Student: The target is a bacterial SRPBCC family protein: MSPIKITRTINSPANIVFNTVADISQFSEAIPHITKVEFLTDQKSGVGTRFIETRLMRGKEASTELEVTEYVENERIRLVTDNHGSVWDTVFTVSQQGEKTELVMIMDSKPYKLIPKLTYPLIKGIIAKAVESDMDSVKQFCEQKVSD

The starting design is an 87-residue minibinder: SRKERIALSLLTDVVRALDANPDPQSEAFQEAAERFARYVNENYGDLTIVVENGVVTITVLPIVIDDPDYVVDFFRRLAERLRKHLQ

Where does it sit?

Tutor: Against a largely hydrophobic helical stretch of the target, from Leu114 to Ile127, with the target's Arg58, Lys60, His84 and Lys113 offering polar partners. The structures are computed, not measured, so read every binding outcome as a prediction. Each variant is compared with its parent, the best design so far.

Student: Does Tyr70→Glu, in helix 3, make the binder stickier?

Tutor: Yes, it is predicted to be far stickier, and becomes the parent. Tyr70 rests against the target's Ile126, whereas Glu70 forms a salt bridge with the target's Arg58. Charge pairing plausibly helps, though the pose also shifts, bringing binder Asp46 and Leu47 against target Ile115.

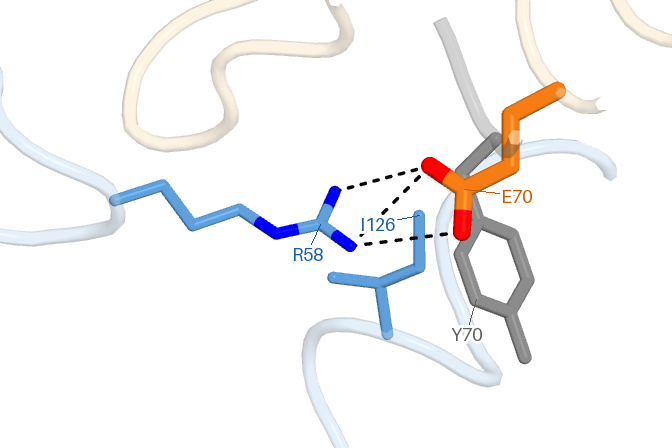
Tyr70→Glu beside target Arg58 and Ile126, with the old side chain gray, the new one orange and target residues blue. Here and below, any dashes link polar atoms that lie close in one sampled model; some don't hold up in repeat predictions, and the text doesn't count them.

Student: Should I prioritize Tyr44→Ala, in helix 2, with Glu70→Trp?

Tutor: No, predicted binding falls. Ala44 still touches target Ile115, while Trp70 trades the salt bridge for target Ile123 and Ile126, and the pose moves. Either the lost charge or the lost tyrosine ring could be responsible.

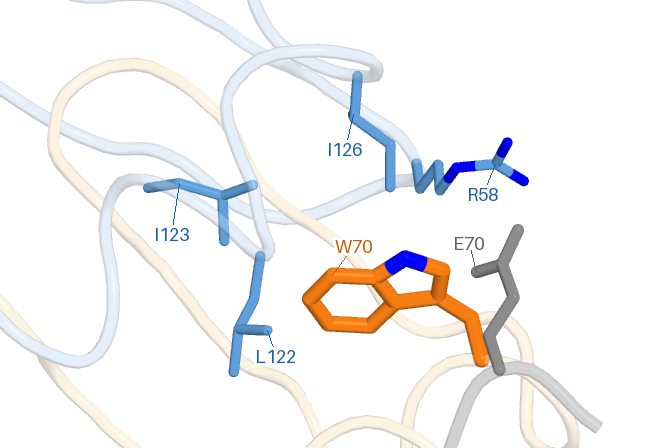
Glu70→Trp with target Arg58, Leu122, Ile123 and Ile126.

Student: Does the loop edit Val60→Met sacrifice binding strength?

Tutor: Yes, modelled strength drops. Both side chains meet target Thr119 and Ile123, but binder Leu61 leaves target His84, and binder Pro62 leaves target Met57. The longer methionine may unsettle its loop.

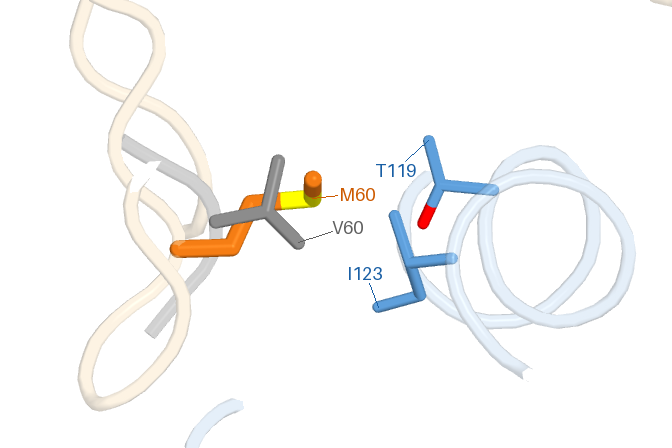
Val60→Met with target Thr119 and Ile123.

Student: Is Phe74→Lys with Leu78→Pro a gain or a loss?

Tutor: Seemingly a large loss, with no reliable pose predicted. In the parent, these helix 3 residues cover target Leu118, Thr119 and Leu122. Lysine brings charge to a greasy surface and proline tends to break helices, so either could hurt.

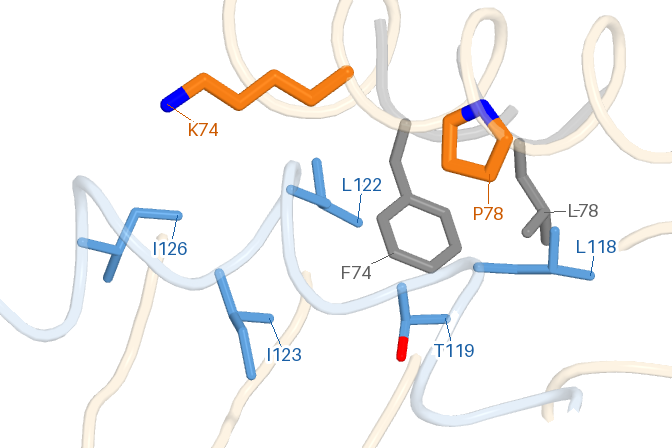
Phe74→Lys and Leu78→Pro with target Leu118, Thr119 and Leu122.

Student: Up, down or flat: binding after the loop edit Asp46→Ser?

Tutor: Far down, as computed. Asp46 lies against target His84, Ile115 and Pro116. In a shifted pose, Ser46 keeps only Pro116 of these, adding target Gly85 and a backbone hydrogen bond to target Asn83. The acidic group may help position this loop.

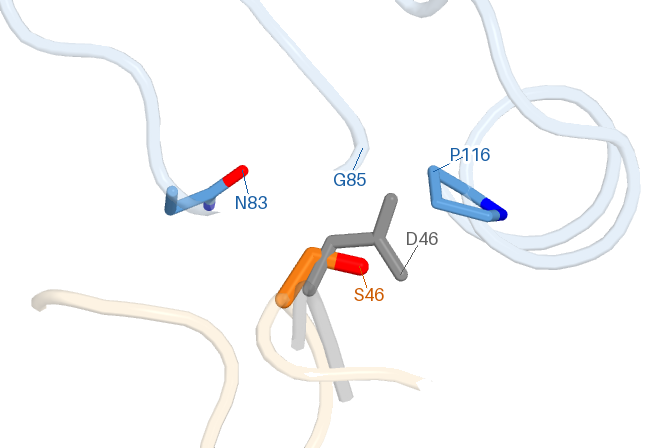
Asp46→Ser with target Asn83, Gly85 and Pro116, the old binder overlaid on the new pose.

Student: Will the target be bound less tightly after Asp46→Glu and Val64→Ala?

Tutor: No, more tightly in the prediction, and both edits carry forward. Glu46 keeps aspartate's partners and adds a salt bridge to target Lys113, probably through its extra reach. In strand 3, Ala64 retains contact with target Lys60 but loses a backbone hydrogen bond to target Arg58. This variant cannot separate their effects.

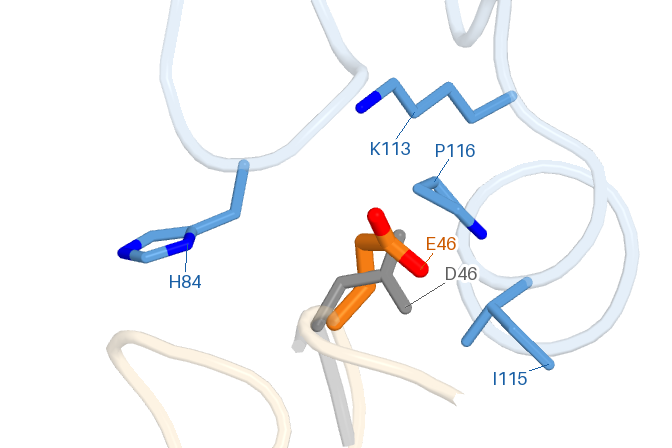
Asp46→Glu with target His84, Lys113, Ile115 and Pro116.

Student: Do Phe74→Val and Leu82→Arg make the binder stickier?

Tutor: No, it is expected to be far less sticky. Val74 only grazes target Thr119 and Leu122, which phenylalanine covers, and Arg82 gives up target Leu118 without finding a stable partner. Helix 3 seems to need its hydrophobic bulk, though Glu46 also loses its salt bridge.

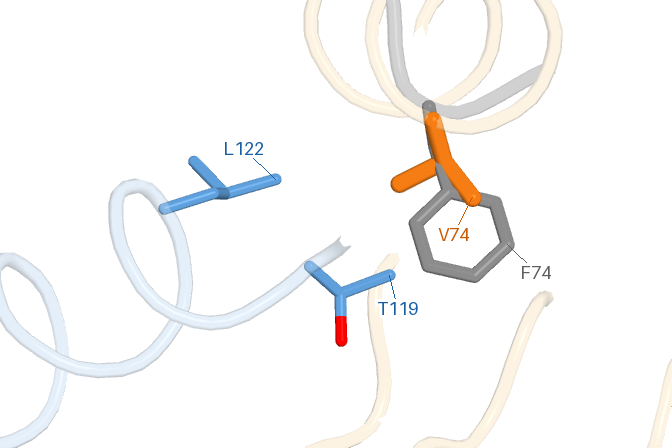
Phe74→Val with target Thr119 and Leu122, the old binder overlaid on the new pose.

Student: Should I prioritize Ile49→Tyr with Val60→Gln?

Tutor: Yes, predicted binding rises, making this the parent. Ile49, in strand 1, has no lasting contact, but Tyr49 reaches target Ile115 and hydrogen-bonds to target Thr119. Gln60 exchanges target Thr119 and Ile123 for His84. The pose shifts, and binder Glu46 swaps its salt bridge for a hydrogen bond to target Ile115's backbone. Either edit could drive the gain.

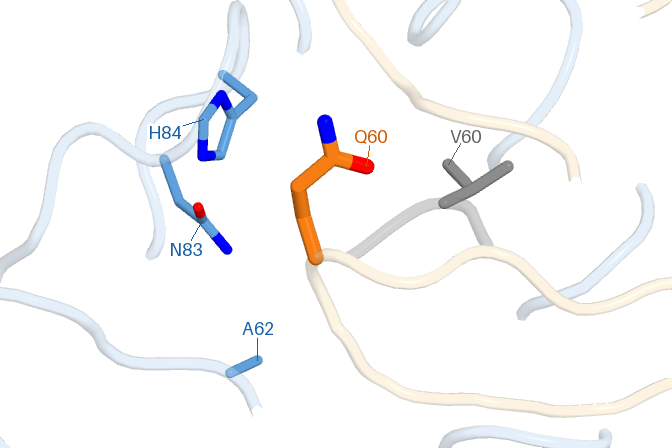
Val60→Gln with target Ala62, Asn83 and His84, the old binder overlaid on the new pose.

Student: Do Tyr44→Leu and Leu47→Gln sacrifice strength?

Tutor: Yes, computed strength falls. Tyr44 lies against target Leu114 and Ile115, while Leu44 hardly reaches the target. In the loop, Gln47 gains a backbone hydrogen bond with target His84 but loses target Ile115 and Thr119. Thinner hydrophobic cover around Ile115 is a likely cost.

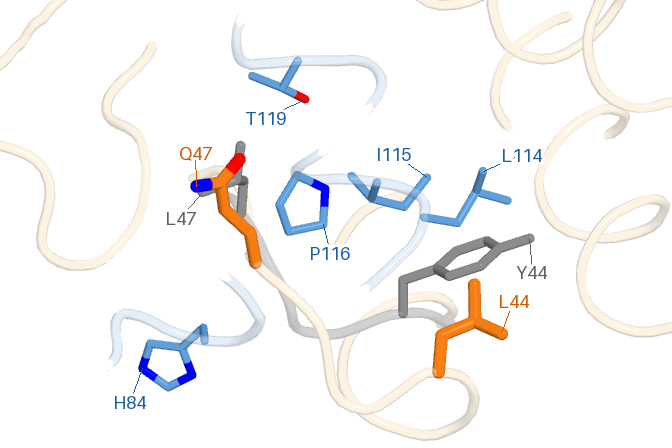
Leu47→Gln and Tyr44→Leu with target His84, Leu114, Ile115, Pro116 and Thr119.

Student: Is Ala64→Val a gain or a loss?

Tutor: Seemingly a wash in the predictions, so Ala64 stays. Valine keeps target Arg58 and adds target Lys60 without evident benefit. That hints that Glu46 mattered more in their shared variant, although the pose has since changed.

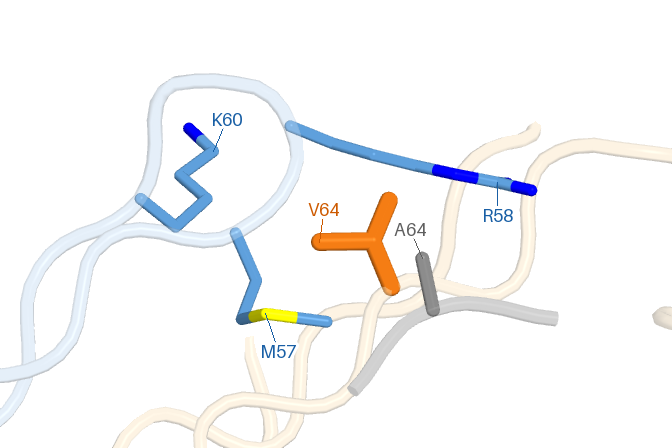
Ala64→Val with target Met57, Arg58 and Lys60.

Student: Up, down or flat after the loop edit Thr59→Glu?

Tutor: Flat, as modelled, and the parent stands. Thr59 only brushes target Glu61 and Ala62, whereas Glu59 forms a salt bridge with target Lys60. Meanwhile, binder Glu46 trades target Ile115 for His84. These changes may cancel, or the bridge may be worth little.

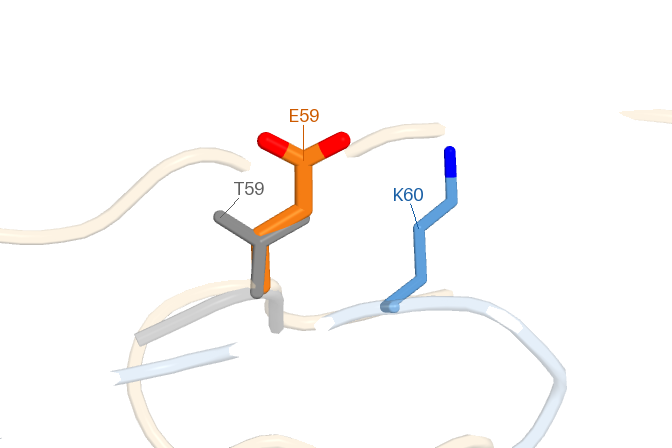
Thr59→Glu with target Lys60.

Student: Will the target be bound less tightly after Tyr44→Phe and Arg77→Leu?

Tutor: Yes, less tightly by prediction. Phe44, lacking the hydroxyl, keeps target Ile115 but loses Leu114, and binder Glu46 and Leu47 slip off Ile115. In helix 3, Leu77 touches target Leu122 just as arginine does. Neither edit can be blamed alone.

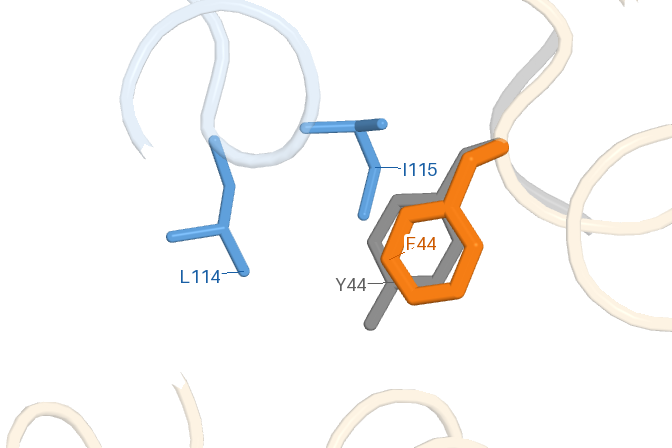
Tyr44→Phe with target Leu114 and Ile115.

Student: Do Glu46→Ile and Arg77→Met make the binder stickier?

Tutor: No, it is modelled as less sticky. Ile46 meets target His84 and Pro116 but loses Lys113 and Ile115, and its side chain cannot hydrogen-bond. Met77 keeps target Leu122. The visible change is at position 46, though removing arginine may also cost something.

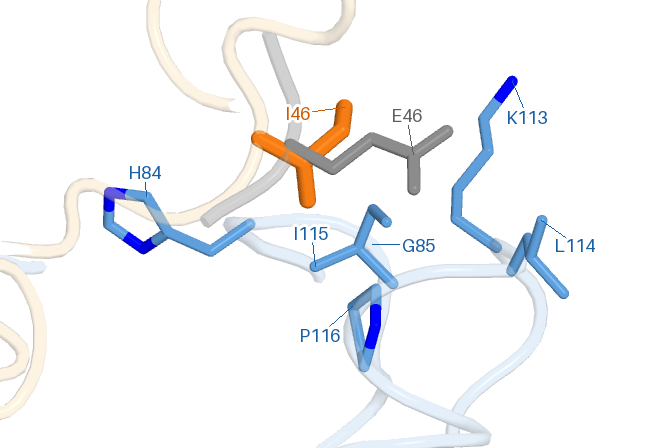
Glu46→Ile with target His84, Lys113, Ile115 and Pro116.

Student: Should I prioritize Ile58→Val with Leu82→Asp?

Tutor: No, expected binding falls sharply. The shorter Val58, in strand 2, loses target Ile123, and Asp82 scarcely reaches leucine's partner, target Leu118. Both edits remove hydrophobic contact, and a carboxylate probably suits that patch poorly.

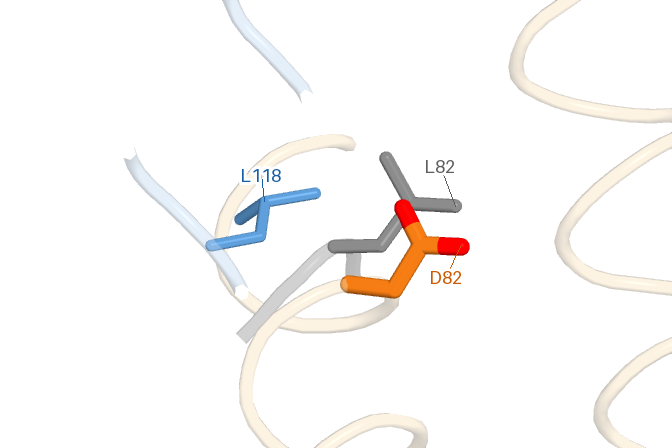
Leu82→Asp with target Leu118.

Student: Do Tyr49→Ile and Gln60→Asp sacrifice strength?

Tutor: No, predicted strength is about the same, and the parent is kept. Ile49 loses target Ile115 and Thr119, while Asp60 stays against target His84 and adds a hydrogen bond to it. That bond may compensate, or Tyr49 may contribute little.

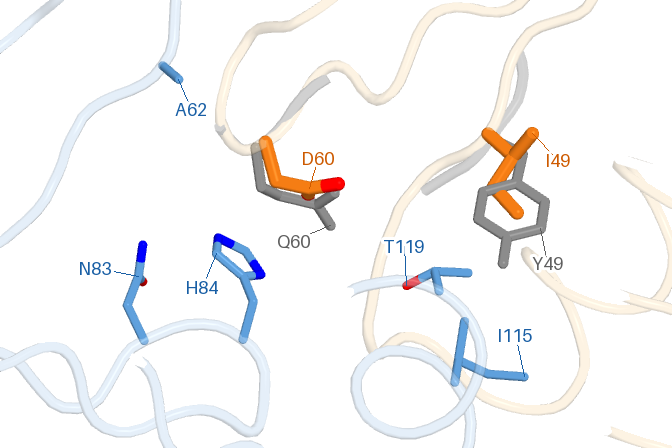
Gln60→Asp and Tyr49→Ile with target His84, Ile115 and Thr119.

Student: Is Glu46→Trp with Ala64→Glu a gain or a loss?

Tutor: Seemingly a loss, as computed. Trp46 leaves target Lys113 and Ile115 for His84, much as isoleucine does, and binder Tyr44 loses target Leu114. Glu64 adds a salt bridge to alanine's partner, target Arg58, but any benefit appears outweighed.

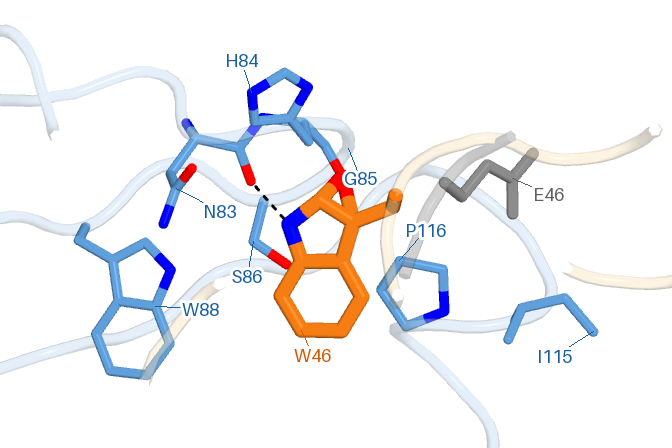
Glu46→Trp with target His84, Ile115 and Pro116.

Student: Which design is best overall?

Tutor: The one carrying Asp46→Glu, Ile49→Tyr, Val60→Gln, Val64→Ala and Tyr70→Glu, predicted to bind far better than the start: SRKERIALSLLTDVVRALDANPDPQSEAFQEAAERFARYVNENYGELTYVVENGVVTITQLPIAIDDPDEVVDFFRRLAERLRKHLQ

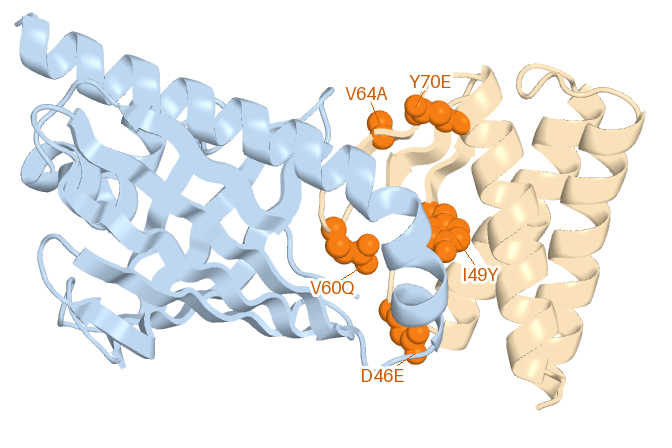
The final complex, with the target pale blue, the binder pale orange and side chains that differ from the start as orange spheres.

Student: What does this target want from a binder?

Tutor: The predictions favor a hydrophobic face on helix 3, with Phe74, Leu78 and Leu82 covering target Leu118, Thr119, Leu122 and Ile123. They also favor keeping binder Tyr44 and Leu47 around target Ile115. Those preferences rest on paired edits, so individual shares are uncertain.

Around that core, they favor an acidic binder residue at 46, probably glutamate, and a polar one at 60 near target His84, either Gln60 with Tyr49 or Asp60 with Ile49. Glutamate is favored over tyrosine at 70, although in the final model it is binder Asp66 that pairs with target Arg58. Binder positions 59 and 64 show some tolerance.

The predictions argue against charge, proline or smaller side chains on the hydrophobic face, against methionine at 60, and against serine or bulky hydrophobic residues at 46. An added salt bridge alone is no assurance of better predicted binding.